Biochemist: The target is an HTH hxlR-type domain-containing protein: MTSSTPRPAHLPRGDLFDPQCPTRRLLDRIGTKWTSMAVKVLAEASPEEVRFAELQRRMTGISQKMLSVTLQGLTRDGLVGRRVEPTVPPRVYYRLTPLGLTLEEPLAALREWAEAHMTEVDRARRRSEEEGAAD

The starting minibinder is: SDFEEAERLDRAFDEFLKKHPEYADFFDNFDDMDIWLLLIEARKAGKGGRRLRRKVRRLFKRRYPEQSEAFELLFGHIFDN

The two are predicted to dock like this:
Amino acid sequence: MTSSTPRPAHLPRGDLFDPQCPTRRLLDRIGTKWTSMAVKVLAEASPEEVRFAELQRRMTGISQKMLSVTLQGLTRDGLVGRRVEPTVPPRVYYRLTPLGLTLEEPLAALREWAEAHMTEVDRARRRSEEEGAAD
Amino acid sequence: SDFEEAERLDRAFDEFLKKHPEYADFFDNFDDMDIWLLLIEARKAGKGGRRLRRKVRRLFKRRYPEQSEAFELLFGHIFDN
Repeated sequence: MTSSTPRPAHLPRGDLFDPQCPTRRLLDRIGTKWTSMAVKVLAEASPEEVRFAELQRRMTGISQKMLSVTLQGLTRDGLVGRRVEPTVPPRVYYRLTPLGLTLEEPLAALREWAEAHMTEVDRARRRSEEEGAAD
Repeated sequence: SDFEEAERLDRAFDEFLKKHPEYADFFDNFDDMDIWLLLIEARKAGKGGRRLRRKVRRLFKRRYPEQSEAFELLFGHIFDN
């Protein structure tokens, strides 16, 4: 199976403008940089699990509260698994689920695009802001 | 949103640690997202969040009994202002 296989022609088009379309729902859920970073760190560690503090350390700049919200979303969507050792205090470990592992490929492709093109994107934005300032 | 409240809680927490640097080692290594998520929800609920505030206190005391004093000081800082 290839990711480039076209959809059959009889399937509906224009779903992107429907608020319930799969693409919109996905973008709403992964719309923070933290989601992409968390998936990357967990994918790099796979199949090994990662403790919360180690994940925070590798995701430079994220707070514990923001990481908590990020992991909650990923866990609720079935992309991250959580394992609790019943010690006092408990030890909690995180990993990508099999579904979550499939998400790293498209996210990595997006990061590659950014690495290749963000200098030009930033230059265009600066030109637009200079034109607006002259206004 | 949950992200906006997480940012507000971060600011309150940073202020707390400036006043109580002796707790930084515990909280810098703290890895219990259930506690953070309950604090976020309790702050979002405002005055209607008494049940959530009670829930997070009980959970923290159960999971981290040796750090209950640190948590009660944090709790007072983030809810009594």

Where do they meet?

Structural biologist: Mainly along the target helix bearing Gln64, Lys65, Met66, Ser68, Val69 and Gln72, flanked by target Arg51, Phe52, Arg82 and a loop containing Pro89 and Pro90. Every structure and outcome here is computed, not measured. Each candidate carries swaps in the binder and is compared with the parent, the best design so far.

Biochemist: Phe3, in helix 1, rests against target Thr32, Met66 and Val69. How does Phe3→Met change affinity?

Structural biologist: It probably lowers it sharply. No reliable complex emerges, suggesting that this largely nonpolar patch prefers a rigid ring to a flexible chain.

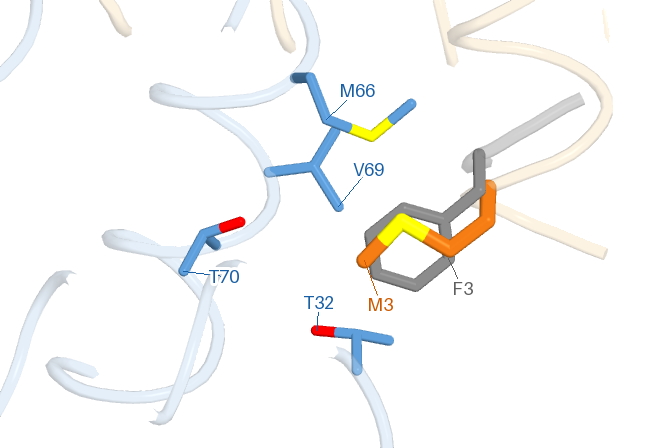
Phe3→Met beside target Thr32, Met66, Val69 and Thr70, with the old side chain gray, the new orange and target residues blue. Dashes in these pictures mark polar contacts in a single prediction; only those that persist from model to model count as bonds in the text.

Biochemist: Ile40, in helix 3, grazes target Lys65 and Val69. Does Ile40→Val compromise recognition?

Structural biologist: Yes, severely, in the prediction. The binding pose becomes uncertain, which such faint contacts hardly explain.

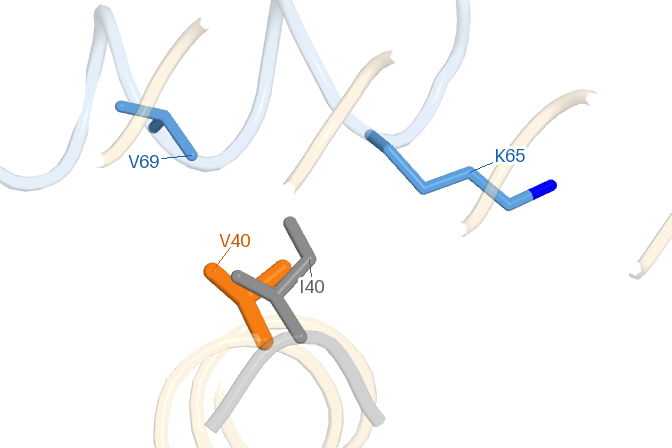
Ile40→Val near target Lys65 and Val69.

Biochemist: Asp28's backbone hydrogen-bonds to target Gln64, and Tyr64 leans on target Pro89. Do Asp28→Glu, Ile40→Val and Tyr64→Phe undermine the parent?

Structural biologist: Yes, predicted binding falls steeply, with no dependable pose. Val40 alone does likewise, so the other swaps can't be judged.

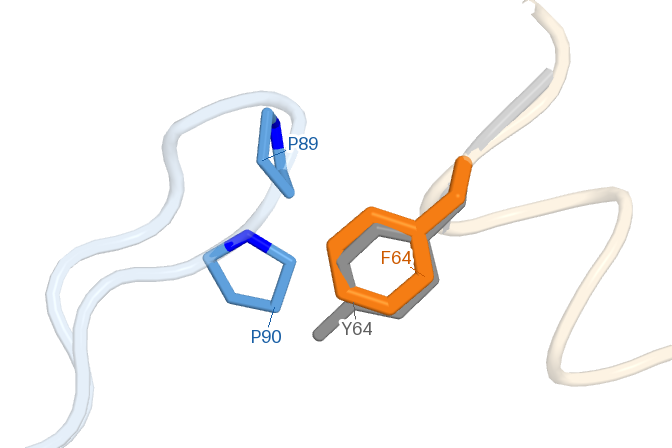
Tyr64→Phe, overlaid on the parent's pose, near target Pro89 and Pro90.

Biochemist: Besides Phe3's patch, Leu9 touches target Lys65, and Met33 nestles among target Phe52, Ser68, Leu71, Gln72 and Tyr94. Should I worry about Phe3→Ser, Leu9→Phe and Met33→Tyr?

Structural biologist: Yes, binding is predicted to worsen greatly, with no settled arrangement. Losing the ring or crowding Met33's pocket could contribute, but neither is isolated.

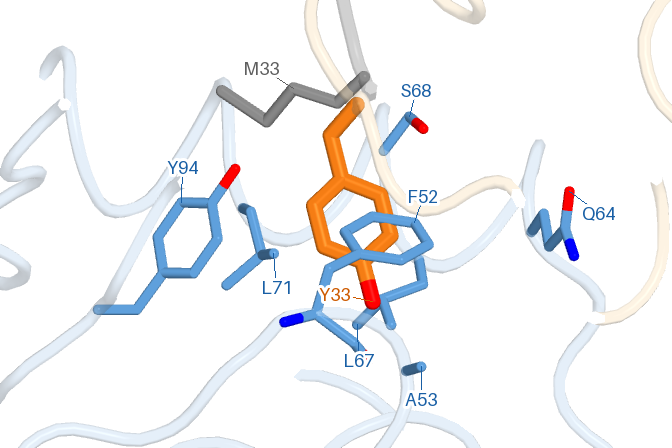
Met33→Tyr, overlaid on the parent's pose, near target Phe52, Ser68, Leu71 and Tyr94.

Biochemist: Ala6 meets target Lys65 and Met66, Phe13 meets that lysine too, and Asp32 brushes target Pro90. Which way does affinity move with Ala6→Val, Phe13→Trp and Asp32→Pro?

Structural biologist: Far downward, computationally, and the docking is unreliable. Added bulk or a stiffened loop could be responsible.

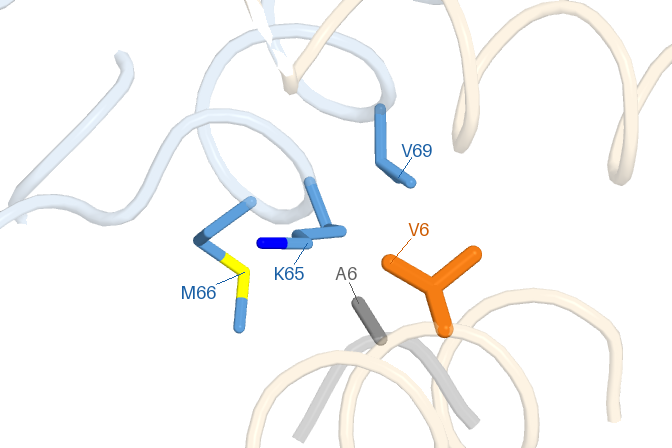
Ala6→Val, overlaid on the parent's pose, near target Lys65, Met66 and Val69.

Biochemist: Asp2, at the start of helix 1, lies against target Val69. What does Asp2→Tyr do to affinity?

Structural biologist: It probably cuts it drastically. No convincing complex forms. Aspartate often stabilizes a helix's beginning, a role tyrosine may fill poorly.

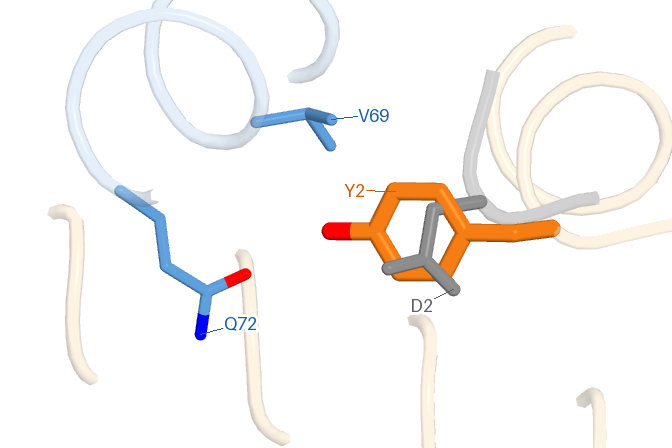
Asp2→Tyr, overlaid on the parent's pose, near target Val69 and Gln72.

Biochemist: Back to Ile40 and its light touch on target Lys65 and Val69. Does Ile40→Ala compromise recognition?

Structural biologist: Yes, predicted recognition suffers badly, and the pose is unresolved. Both smaller residues fare poorly, so isoleucine's bulk may brace the binder's interface helices.

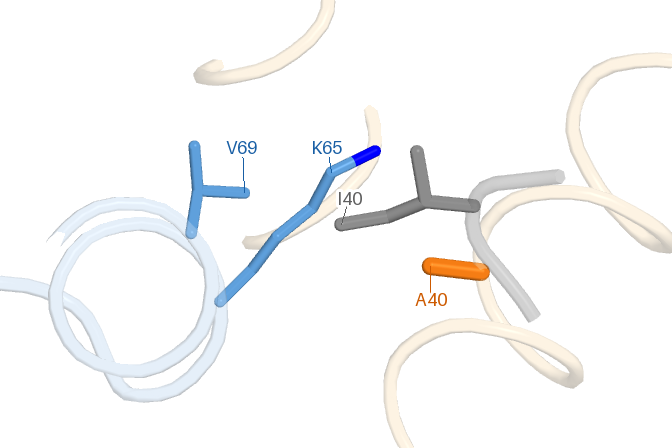
Ile40→Ala near target Lys65 and Val69.

Biochemist: Phe30, in a loop, hydrogen-bonds to target Gln64 through its backbone. Does Phe30→Gln undermine that arrangement?

Structural biologist: Yes, modelled binding is far weaker, with no trustworthy pose. Glutamine has the same backbone, so the ring probably holds the loop in position.

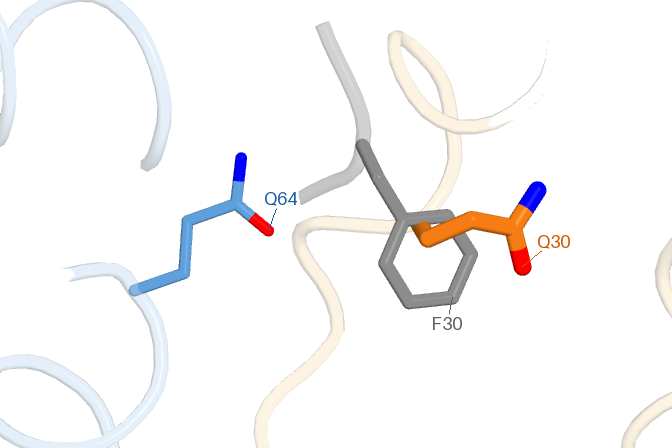
Phe30→Gln, overlaid on the parent's pose, near target Gln64.

Biochemist: Phe13, in helix 1, lies against target Lys65. Should I worry about Phe13→Glu?

Structural biologist: No, it should enhance binding. Glu13 keeps the packing and adds a salt bridge, likely suiting both the lysine's hydrocarbon stem and its charged tip. This becomes the parent.

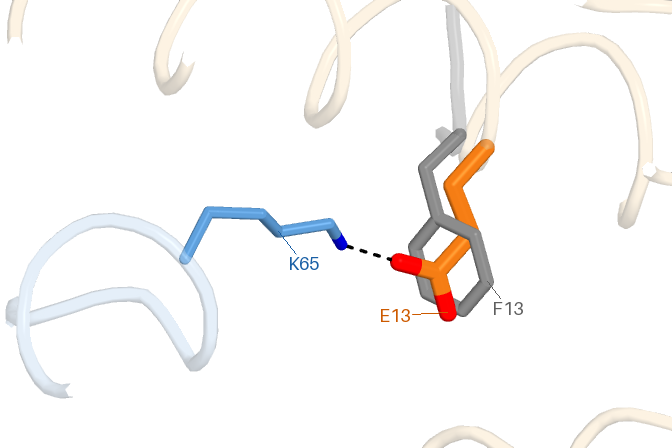
Phe13→Glu beside target Lys65.

Biochemist: With Glu13 now paired to target Lys65, where does Glu13→Arg take affinity?

Structural biologist: Steeply downward, in the prediction. No stable placement is found, plausibly because repulsion replaces attraction.

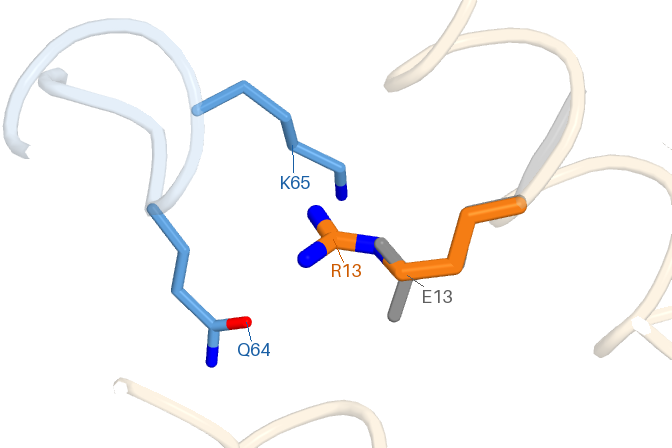
Glu13→Arg, overlaid on the parent's pose, near target Gln64 and Lys65.

Biochemist: Phe30 still bonds to target Gln64 through its backbone. How does Phe30→Tyr change affinity?

Structural biologist: It probably lowers it. Tyr30 packs against that glutamine but loses the bond. Asp31 gains a hydrogen bond to target Ala53 and Asp32 a salt bridge to target Arg82, yet Met33 leaves target Leu71 and Tyr94, and Trp36 stops packing against target Gln64. The hydroxyl may shift the loop.

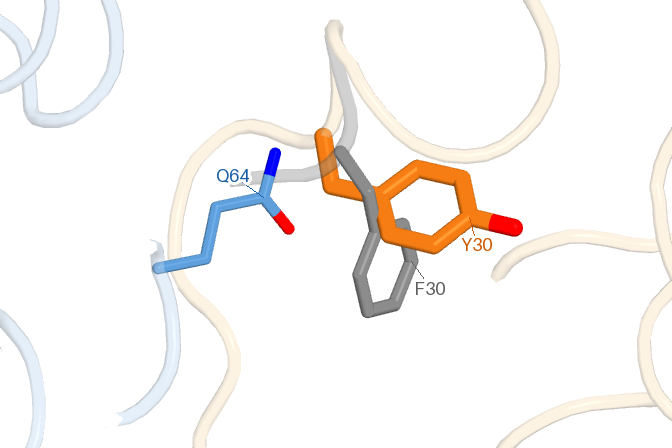
Phe30→Tyr beside target Gln64.

Biochemist: Asp10 hydrogen-bonds to target Ser63 and salt-bridges target Lys65. Asn29 skims target Gln64, and Arg63 touches target Pro90. Do Asp10→Met, Asn29→Ala and Arg63→Met compromise recognition?

Structural biologist: Yes, heavily, as modelled, leaving the pose in doubt. Three polar side chains go at once, so no single swap takes the blame.

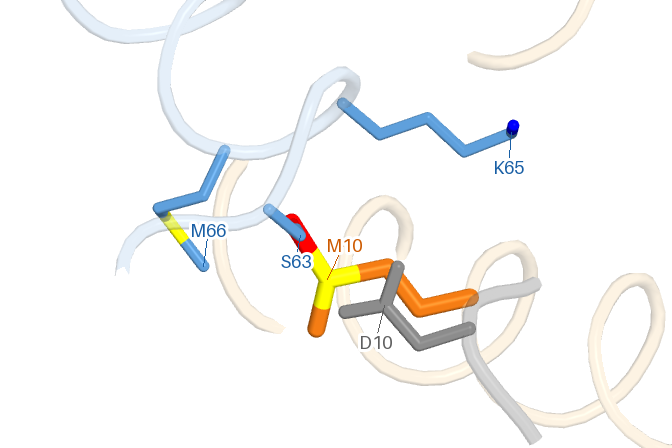
Asp10→Met near target Ser63, Lys65 and Met66.

Biochemist: Does Asp2→Ile, where the aspartate meets target Val69, undermine the parent?

Structural biologist: Yes, predicted binding weakens. Ile2 still touches that valine, so contacts don't explain it. As with tyrosine, the helix may miss its aspartate.

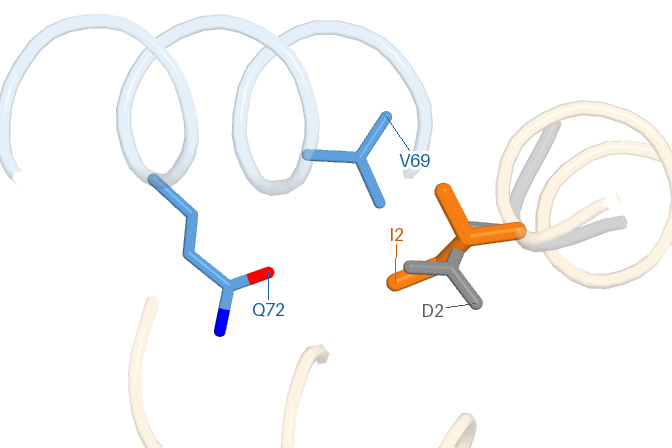
Asp2→Ile near target Val69 and Gln72.

Biochemist: Leu37, in helix 3, sits against target Ser68, Val69 and Gln72. Is Leu37→Phe cause for concern?

Structural biologist: Yes, binding is expected to worsen. Phe37 keeps target Gln72 and gains a backbone hydrogen bond involving target Ser68, while Met33 reaches target Arg82. But its packing against the serine and valine disappears, suggesting leucine's shape fits better.

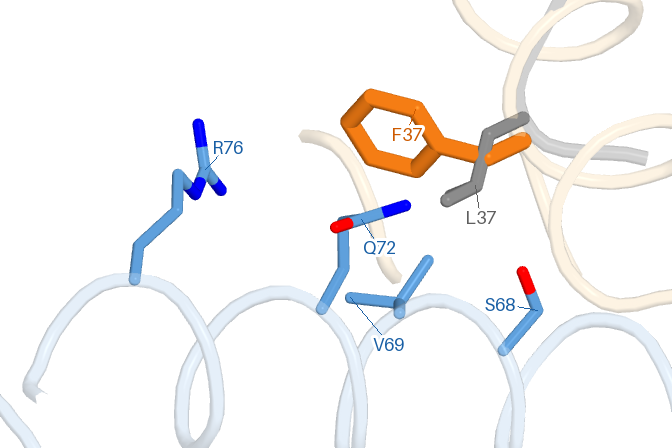
Leu37→Phe near target Ser68, Val69, Gln72 and Arg76.

Biochemist: Glu13 pairs with target Lys65, Asp28's backbone holds target Gln64, and Ile40 grazes target Lys65 and Val69. Which way does affinity go with Glu13→Met, Asp28→Tyr and Ile40→Leu?

Structural biologist: Far downward, by prediction, without a credible complex. Methionine can't form the salt bridge, though any of the three could contribute.

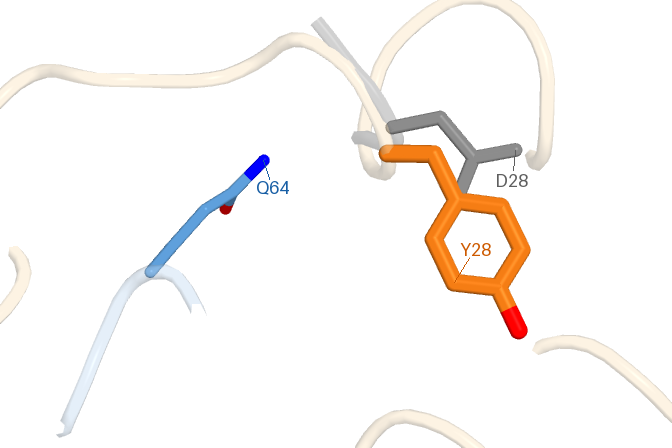
Asp28→Tyr, overlaid on the parent's pose, near target Gln64.

Biochemist: Asp31, in the loop, salt-bridges target Arg51 and touches target Phe52. How does Asp31→Met change affinity?

Structural biologist: It probably lowers it greatly. Met31 packs against target Phe52, Ala53 and Gln64, but the salt bridge vanishes. Phe27 and Trp36 each lose a contact with target Gln64, and Met33 loses target Leu71. The charge pair likely anchors this whole region.

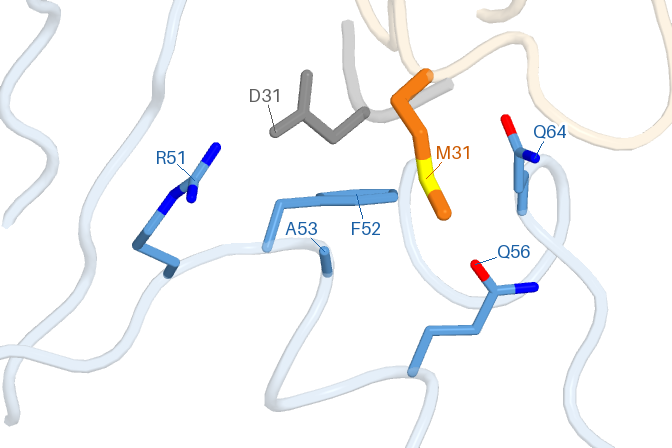
Asp31→Met near target Arg51, Phe52, Ala53 and Gln64.

Biochemist: Met33 opens helix 3, contacting target Phe52, Ser68, Leu71, Gln72 and Tyr94. Does Met33→Pro compromise recognition?

Structural biologist: No, predicted recognition improves. Pro33 keeps target Phe52 and Ser68 and trades the rest for target Val92, while Asp31 gains target Ala53. Proline suits a helix's first turn, so rigidity may outweigh reach. This is the new parent.

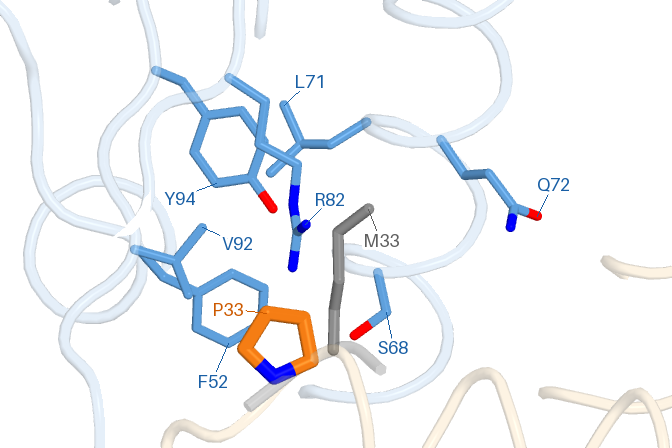
Met33→Pro near target Phe52, Ser68, Leu71, Gln72, Val92 and Tyr94.

Biochemist: Does Asp10→Ser undermine the parent, where Asp10 bonds to target Ser63 and Lys65?

Structural biologist: No, predicted binding keeps pace. Ser10 only brushes them, and Asp31 exchanges packing against target Phe52 for a hydrogen bond to target Ala53's backbone. Perhaps Glu13 satisfies the lysine already. The parent stays.

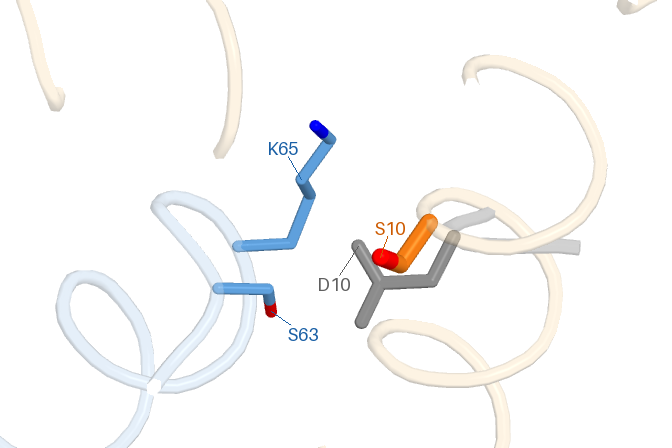
Asp10→Ser near target Ser63 and Lys65.

Biochemist: So Asp10 retains those bonds. Arg63, in helix 4, touches target Pro90, and Leu74, in helix 5, has no steady target contact. Should I worry about Asp10→Ser, Arg63→His and Leu74→Phe together?

Structural biologist: No, they should strengthen binding, and all are kept. Ser10 and Asp31 behave as they just did, His63 rests against target Pro89 and Pro90, and Phe74 makes no lasting target contact. Since Ser10 alone is neutral, the gain may come from histidine's ring meeting the prolines, internal packing by Phe74, or the combination.

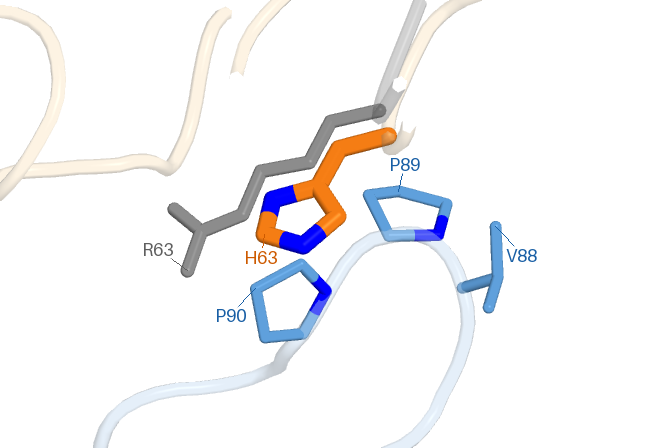
Arg63→His near target Val88, Pro89 and Pro90.

Biochemist: Which design is best overall?

Structural biologist: That last candidate, carrying Asp10→Ser, Phe13→Glu, Met33→Pro, Arg63→His and Leu74→Phe. It has a confidently modelled interface and is predicted to bind far better than the start: SDFEEAERLSRAEDEFLKKHPEYADFFDNFDDPDIWLLLIEARKAGKGGRRLRRKVRRLFKRHYPEQSEAFELFFGHIFDN

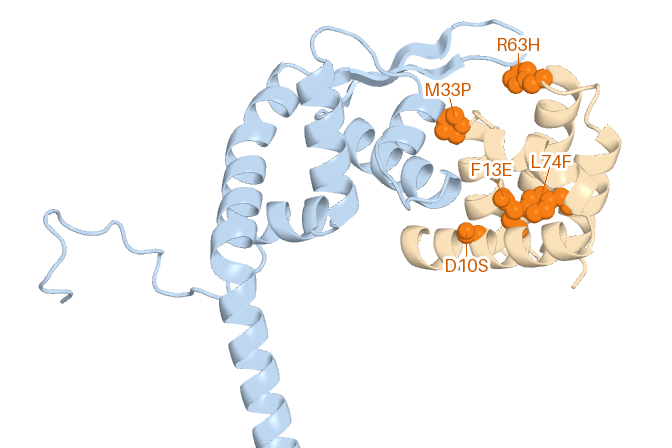
The final complex, with the target pale blue, the binder pale orange and side chains differing from the start as orange spheres.

Biochemist: What does this target want from a binder?

Structural biologist: The predictions favor acids facing its positive charges: Glu13 at target Lys65 and Asp31 at target Arg51. Asp34 also pairs with target Arg82, though it is never varied. Position 10 tolerates serine with Glu13 present.

They favor well-fitted nonpolar side chains: Phe3 at target Met66 and Val69, Leu37 along the same target helix, and compact Pro33 at target Phe52 and Val92. Target Gln64 is held by the backbones of binder residues 27, 28 and 30 and by untested Trp36. His63 meets the proline loop, though its separate benefit is unproven.

They argue against a positive charge at binder position 13, removing Asp31's charge, shrinking Ile40, putting hydrophobic residues at position 2, and replacing Phe3, Phe30 or Leu37 even with fairly similar side chains.